# A minibinder for a Modestobacter SgcJ/EcaC family oxidoreductase

Target sequence: MTGAPADRPRAAIGPVPDDVAEAVTAVLAGIQSGFNAKTPGTSMGGFLADAVSVSPDGRQTSGGHELTEYHQHRLTGPARHWRIQQEVQQLALVDEDTVVADVHQRMQTPEGDFTNRGTAVLVRRAGEWWIARFHNTRATGG

Starting binder sequence: MEELFERIIRELERERGGKEFSEPGREQFRRMLEIYLRSNPNASPEEIREFLEFLANQAIRRFP

In silico complex, binder last:
């Protein structure tokens, strides 16, 4: 075998089963629900204890508890009047217990609207799906 | 609370033509409700239904 690069392997191992899609989208939906209700326990409650998140400004927060505290601060201060509309654009099942999700967030603020594009890594642990990583980026033109 | 959850889920299934959610999906909805209630301990049945309906609507999307 010459090692020719003509056939790159695929990330997805197959189509996302309906049960996985149902569970994964429910976990991600908690982000919008808690953000808009200003309840960070709900918005961050689907994150693993050792989850890592990167916000659009590049700030990294490590830990599900730390994420909840950080969002408590943001949702009572700088983002207290912001609302999001989050939409899951694509799911890729990269192994039976791992999904990568692409999400869009439309941010509505008193100073104007903008869009974020996020990548979430979700893992299944003991039959439950959790967010392990969420990497968010402000889209250009927003 | 389990009785309310089951009633709401059955109502949502009826609204989608009787198509049932998967058992793993229902379990995940239940976990998300538990998380929600920790932050919203006085949530009314209507607020709980609105929350579950939102989750269910995300779940019916098709992905390319």
């Amino acid at each position: 075998m010459t090692g020719a690069p003509a056939d790159r392997p695929r990330a997805a191992i197959g189509p996302v089963p309906d049960d996985v899609a149902e569970a994964v989208t429910a976990v991600l939906a908690g982000i919008q629900s808690g953000f808009n209700a200003k309840t960070p326990g709900t918005s961050m409650g689907g994150f693993l204890a050792d989850a890592v998140s990167v916000s659009p400004d590049g700030r990294q927060t490590s830990g599900g508890h730390e994420l909840t505290e950080y969002h408590q601060h943001r949702l009572t201060g700088p983002a207290r009047h912001w609302r999001i509309q989050q939409e899951v654009q694509q799911l890729a099942l990269v192994d039976e217990d791992t999904v990568v999700a692409d999400v869009h967030q439309r941010m509505q603020t008193p100073e104007g609207d903008f869009t974020n594009r996020g990548t979430a890594v979700l893992v299944r642990r003991a039959g439950e799906w959790w967010i392990a990583r969420f990497h968010n980026t402000r889209a250009t033109g927003g | 609370m389990e009785e309310l959850f089951e009633r709401i889920i059955r109502e949502l299934e009826r609204e989608r033509g009787g198509k049932e959610f998967s058992e793993p999906g229902r379990e995940q909805f239940r976990r998300m409700l538990e998380i929600y209630l920790r932050s919203n301990p006085n949530a009314s049945p209507e607020e709980i239904r609105e929350f579950l309906e939102f989750l269910a609507n995300q779940a019916i999307r098709r992905f390319p």

The site centres on a target helix running through Asp19 to Ser33, where small alanines lie among polar residues. Around it are a loop and short helix at Thr39–Gly46 and strands at Gln86–Leu91 and Glu128–Trp130. The binder meets this surface mainly with its second and third helices and its tail.

All structures and binding outcomes here are computed predictions, and none has been measured. Each round makes substitutions in the binder and compares the variant with the current lead, initially the starting design.

## The second helix, third helix and tail

Round 1. If Ile35→Asn and Tyr36→Thr are made, does binding suffer?

Prediction: Yes, greatly. In the lead, Ile35 rests on target Gly45 and Tyr36 grazes target Thr42. The variant has no reliable placement. Glycine leaves backbone exposed for a nonpolar side chain to cover, a job these smaller, polar residues may do poorly.

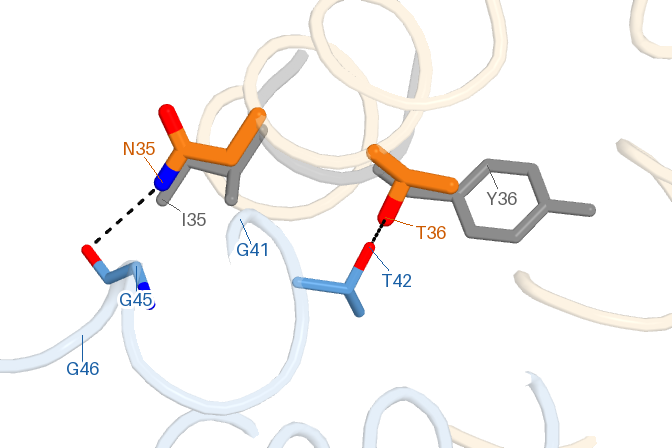
Ile35→Asn and Tyr36→Thr near target Gly41, Thr42 and Gly45, with old side chains gray, new ones orange and target residues blue. The close-ups each come from a single predicted structure, whose polar contacts are dashed; the text counts only contacts that most of the models share.

Round 2. Is the variant with Phe54→Tyr and Ala59→Leu predicted to be the better binder?

Prediction: No, it is far worse. Phe54 covers target Ala29, Gln32 and Ser33; tyrosine adds a hydrogen bond to Gln32 but leaves Ser33. Leu59 keeps target Glu22 and reaches Thr25, while binder Phe63 loses Thr25 and binder Arg61 loses its bond to the target's Val88 backbone. The added bulk may displace the tail.

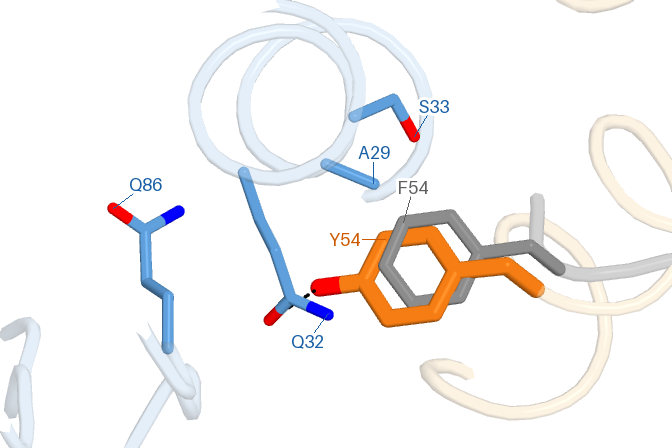
Phe54→Tyr beside target Ala29, Gln32 and Ser33.

Round 3. What is the expected effect of Pro24→Ala with Phe63→His?

Prediction: Enhanced binding, so this becomes the current lead. Ala24 touches target Asp19, as proline does. His63 gives up phenylalanine's packing on target Thr25, Val88 and Leu91 and only brushes Gln89 and Gln90. Binder Arg16 gains a salt bridge to target Glu22, although binder Arg61 loses its backbone bond. These mixed changes do not clearly explain the gain or single out either substitution.

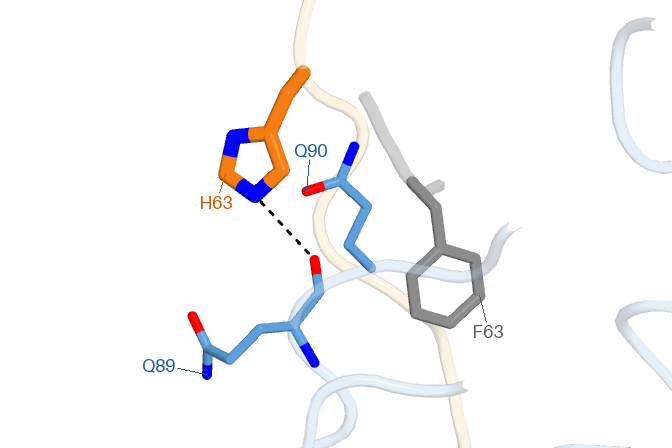
Phe63→His near target Gln89 and Gln90, with the old binder overlaid on the new pose.

## Side chains over the target's long helix

Round 4. Is binding impaired by Gln28→Met with Leu55→Met?

Prediction: Yes, severely, and the model cannot place the variant with confidence. In the lead, Gln28 lies against target Ala23, Val27 and Trp129 and hydrogen-bonds to the Trp129 backbone, while Leu55 covers target Ala26 and Ala29. Long, flexible methionines may fit this close approach badly, but their effects cannot be separated.

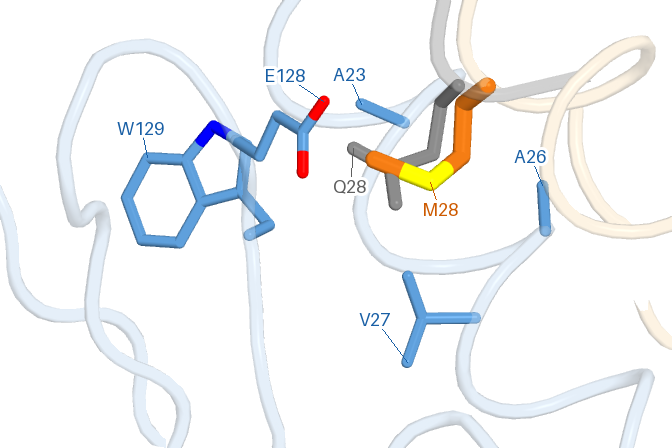
Gln28→Met among target Ala23, Val27 and Trp129.

Round 5. How does the variant with Gln28→Ile and Ile35→Leu fare against the current lead?

Prediction: It fares far worse, with no dependable pose. Isoleucine branches next to the backbone and may crowd target Ala23 and Val27. Leucine keeps position 35 nonpolar but offers target Gly45 a different shape. Either could be responsible.

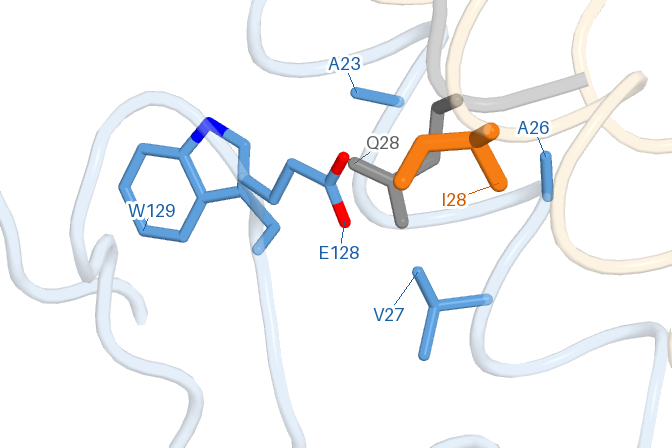
Gln28→Ile among target Ala23, Ala26 and Val27.

Round 6. Is Leu55→Ala with Arg62→Gln favourable or unfavourable for binding?

Prediction: Strongly unfavourable. Ala55 still touches target Ala26 but no longer reaches Ala29. Gln62 trades a salt bridge with target Asp18 for contacts at Val88 and Leu91, and binder Lys19 takes over Asp18. Binder Phe54 and Gln58 also lose target Ser33 and Ala29, respectively, suggesting that the third helix sits less snugly.

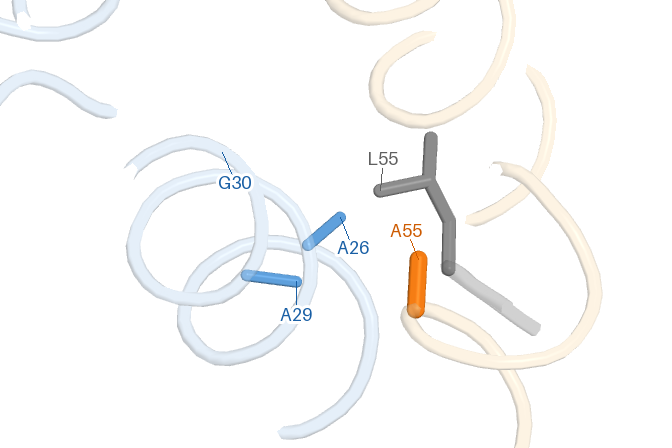
Leu55→Ala facing target Ala26, Ala29 and Gly30.

Round 7. Would binding suffer with Leu55→Phe alone?

Prediction: Yes, badly. No convincing complex emerges, and this time a single substitution accounts for it. Leucine fits against target Ala26 and Ala29, where a rigid ring probably needs too much room. Being hydrophobic appears insufficient without the matching shape.

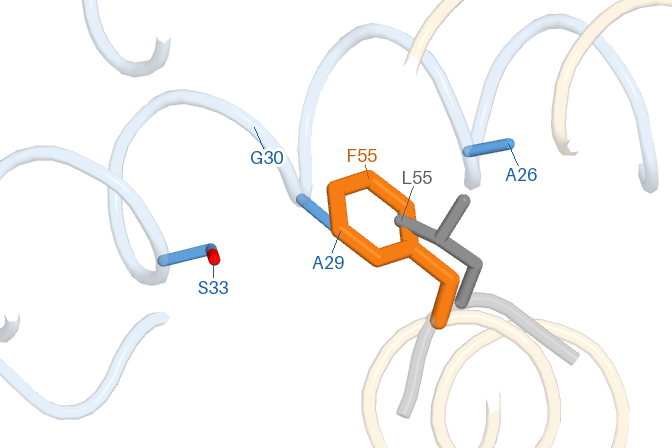
Leu55→Phe facing target Ala26, Ala29, Gly30 and Ser33.

Round 8. Is the Met32→Tyr variant predicted to bind better?

Prediction: No, much worse. Met32 packs against target Val27, whereas Tyr32 meets target Glu22 in a different docking arrangement. A bulky ring with a polar tip seems unable to occupy the space that flexible methionine fills.

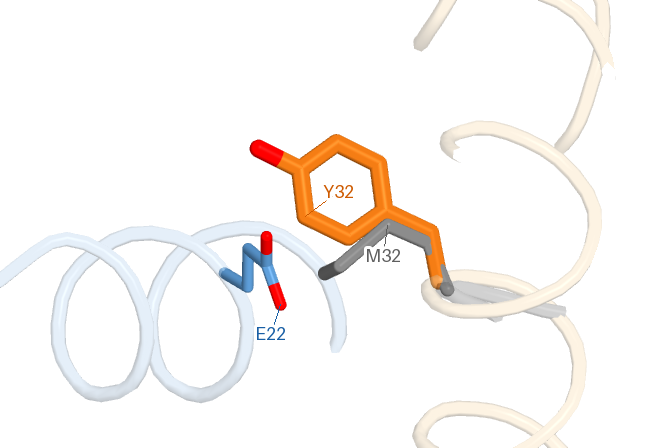
Met32→Tyr near target Glu22, with the old binder overlaid on the new pose.

Round 9. What effect is expected from Phe29→Asp with Phe54→Trp?

Prediction: Greatly diminished binding, with the placement left uncertain. Aspartate puts a charge where Phe29 covers target Ala26, close to the acidic Glu22. Tryptophan enlarges the ring lying on target Ala29, Gln32 and Ser33. Both burying a charge and crowding are plausible costs.

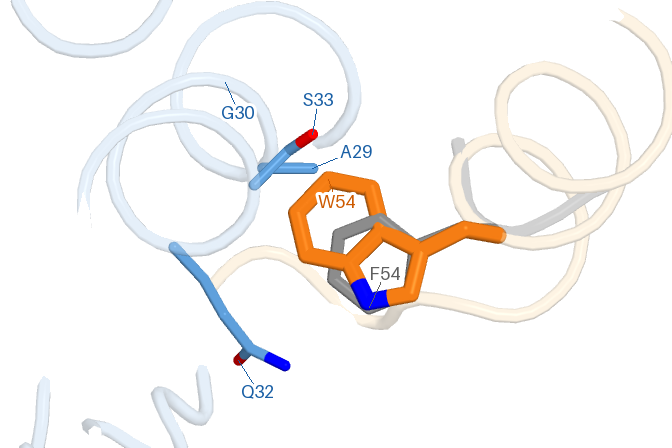
Phe54→Trp beside target Ala29, Gln32 and Ser33, with the variant overlaid on the earlier design's pose.

## The rim and the aromatic contacts

Round 10. Is binding impaired by Ile35→Thr?

Prediction: Yes, it is impaired. Threonine keeps isoleucine's branching but is shorter and polar, and firm packing on target Gly45 gives way to glancing contact with Gly41, Thr42 and Gly45. New hydrogen bonds from binder Arg61 and His63 to target Val88 and Gln89 do not compensate. This suggests that nonpolar coverage of Gly45 matters.

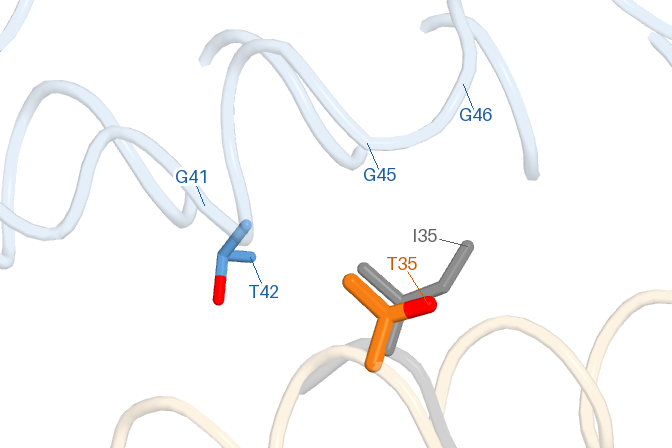
Ile35→Thr near target Gly41, Thr42, Gly45 and Gly46.

Round 11. How does Arg61→Asn with Arg62→Lys compare with the current lead?

Prediction: It fares about equally, and the lead is kept. Arg61 only skims target Val88 and Gln89, and asparagine similarly skims Glu87 and Val88. Lys62 does not maintain arginine's salt bridge to target Asp18. That ion pair, probably exposed to water, seems to contribute little.

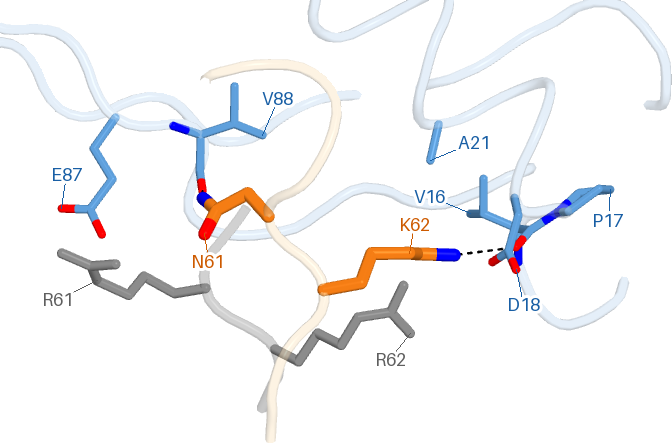
Arg61→Asn and Arg62→Lys near target Asp18, Glu87 and Val88, with the old binder overlaid on the new pose.

Round 12. Is Phe29→Asn with Phe54→His favourable or unfavourable?

Prediction: Very unfavourable. Asn29 hardly reaches target Ala26, and binder Leu55 loses that residue too. His54 keeps target Gln32 and Ser33, hydrogen-bonding to the latter, but leaves Ala29. Despite some gains elsewhere, exchanging both phenyl rings for polar groups probably sacrifices too much packing on the alanines.

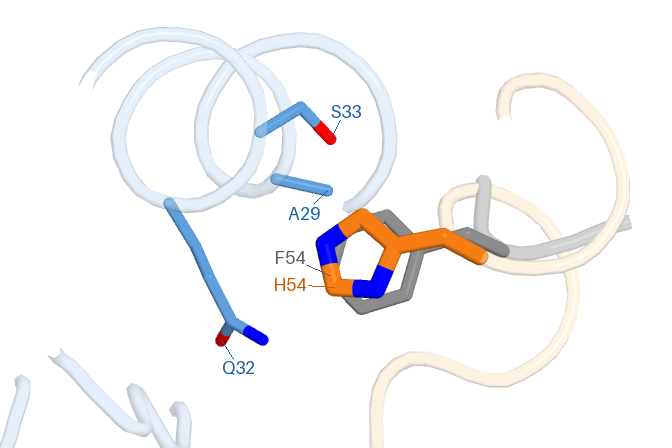
Phe54→His beside target Ala29, Gln32 and Ser33.

Round 13. If Phe29→Val and Arg31→Glu are made, does binding suffer?

Prediction: Yes, heavily, and no trustworthy pose is found. In the lead, Arg31 packs against target Glu128 and Trp130, forms a salt bridge with Glu128 and donates a hydrogen bond to the Trp129 backbone. Glutamate would face a like charge and could not donate that bond. Valine also offers target Ala26 less surface, so the charge reversal may not act alone.

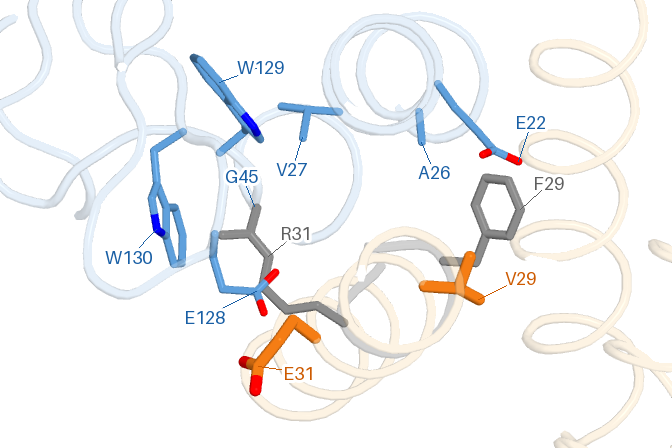
Phe29→Val and Arg31→Glu near target Ala26, Glu128, Trp129 and Trp130.

## Between the target's helices and strands

Round 14. Is the variant with Gln28→Asn and Ile60→Thr predicted to be the better binder?

Prediction: No, far worse, and its position on the target is unresolved. Asparagine holds its amide closer to the backbone, perhaps awkwardly against target Ala23 and Val27. Threonine reduces the nonpolar surface that Ile60 presents to target Val88. The pairing hides which matters more.

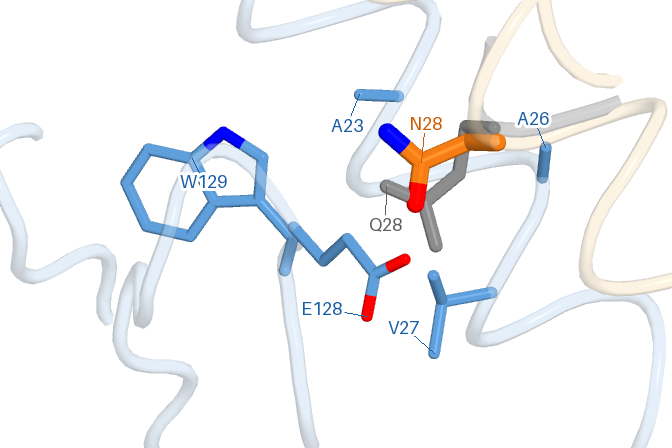
Gln28→Asn among target Ala23, Val27 and Trp129.

Round 15. What is the expected effect of Tyr36→Leu with Arg61→Leu?

Prediction: Sharply diminished binding. Leu36 grazes target Thr42 much as tyrosine does, and Leu61 loses arginine's faint contacts. These local changes explain little. Elsewhere, the salt bridges from binder Arg16 and Arg31 to target Glu22 and Glu128 disappear, hinting at an indirect shift in the binder.

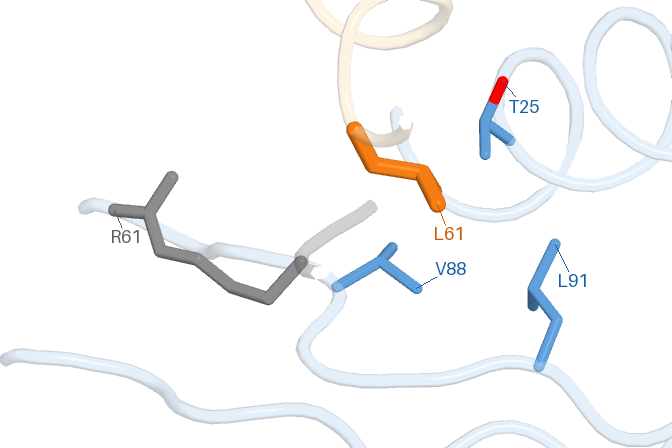
Arg61→Leu near target Thr25, Val88 and Leu91, with the old binder overlaid on the new pose.

Round 16. Is binding impaired by Gln28→Tyr with Leu55→His?

Prediction: Yes, substantially, and the binder docks differently. Tyr28 lies on target Glu22 instead of Ala23, Val27 and Trp129. His55 keeps target Ala29 but exchanges Ala26 for Thr25. The rings may be too bulky for the original fit.

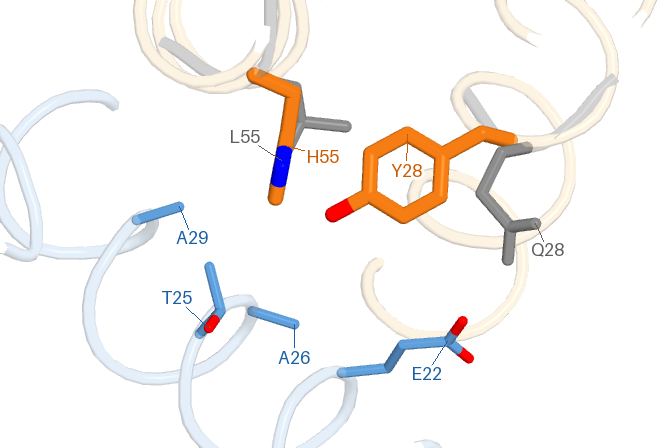
Gln28→Tyr and Leu55→His near target Glu22, Thr25, Ala26 and Ala29, with the old binder overlaid on the new pose.

Round 17. How does Ala24→Ser with Phe54→Leu fare against the current lead?

Prediction: It fares much worse. Ser24 makes only slight contact with target Asp19 and Ala23, where alanine packs on Asp19. Leu54 retains target Ser33 but loses Ala29 and Gln32. Both contact patches shrink or loosen, which a new bond from binder Gln58 to the target's Gln86 backbone apparently cannot offset.

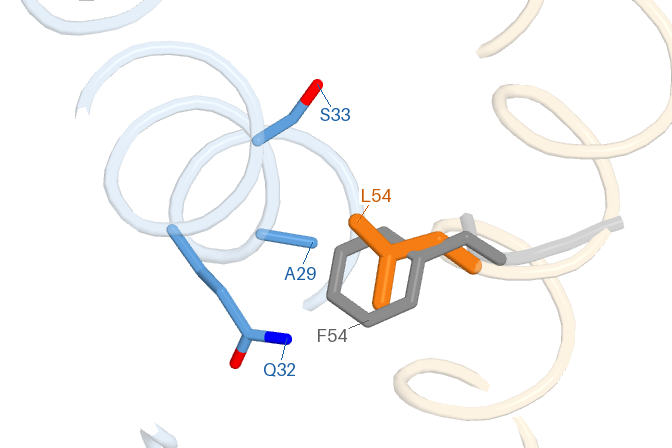
Phe54→Leu beside target Ala29, Gln32 and Ser33.

Round 18. Is Glu27→Ser with Ser39→Asp favourable or unfavourable?

Prediction: Favourable, and both substitutions are carried forward. Asp39 keeps serine's contact with target Thr39 and its bond to the Thr42 backbone, adding hydrogen bonds to the Gly41 backbone and Thr42 side chain. A carboxylate suits the free backbone NH groups at a helix's start. Ser27 brushes target Glu128, and removing the glutamate, which makes no lasting contact, may ease repulsion. Either could drive the gain, which comes despite binder Arg31 and Met32 losing some packing.

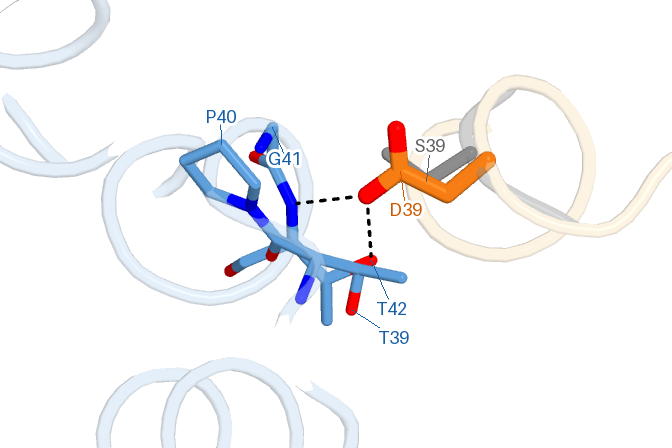
Ser39→Asp beside target Thr39, Pro40, Gly41 and Thr42.

Round 19. Would binding suffer with Gln28→Ala?

Prediction: No, it actually improves, making this the current lead. Alanine keeps only target Ala23, giving up Val27 and the contacts with Trp129. However, binder Ser27 now hydrogen-bonds to target Glu128, and binder Arg31 and Met32 regain their packing on target Glu128 and Val27. A small side chain probably lets the helix settle closer. Glutamine's hydrogen bond is therefore dispensable in this design, and the earlier, larger replacements may have fitted poorly, though each came with another substitution in an older lead.

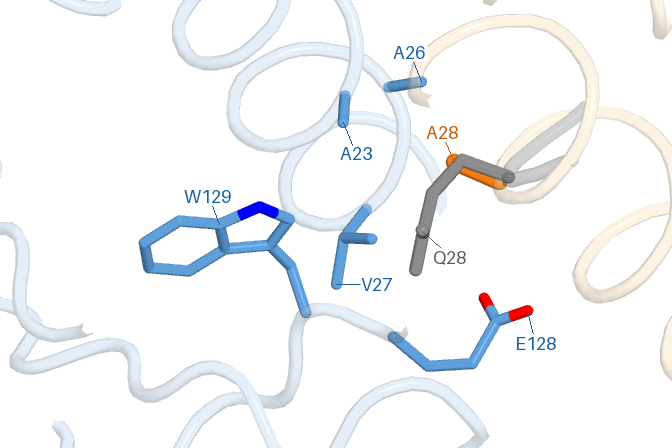
Gln28→Ala among target Ala23, Val27, Glu128 and Trp129.

## What this target wants from a binder

The best design carries Pro24→Ala, Glu27→Ser, Gln28→Ala, Ser39→Asp and Phe63→His. It is predicted to bind far better than the starting design, with a confidently modelled interface.

Final binder sequence: MEELFERIIRELERERGGKEFSEAGRSAFRRMLEIYLRDNPNASPEEIREFLEFLANQAIRRHP

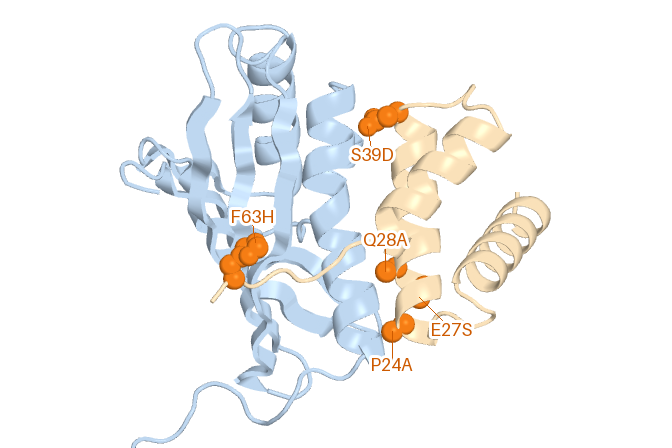
The final complex, with the target pale blue, the binder pale orange and side chains that differ from the start shown as orange spheres.

The predictions favour closely fitted nonpolar side chains over the target's long helix: binder Ala28 on Ala23, Phe29 on Ala26, Met32 on Val27, Leu55 on Ala26 and Ala29, and Phe54 across Ala29, Gln32 and Ser33. On either side, binder Ile35 covers target Gly45, and binder Ile60 packs on target Thr25, Val88 and Leu91. Single substitutions support the choices at binder positions 28, 32, 35 and 55; the others rest on paired changes.

Around this core, the predictions favour polar groups with well-placed partners. Binder Asp39 caps the target helix at Gly41 and Thr42, binder Arg31 and Ser27 engage target Glu128, and binder Arg16 and Ser22 engage target Glu22. Binder positions 61–63 appear more tolerant, accepting some polar replacements.

The predictions argue against aromatic rings at binder positions 32 and 55 and a short polar residue at 35. Less directly, they discourage bulk at 28, a negative charge at 31 and replacing either Phe29 or Phe54. On this surface, an extra hydrogen bond is not expected to make up reliably for lost packing.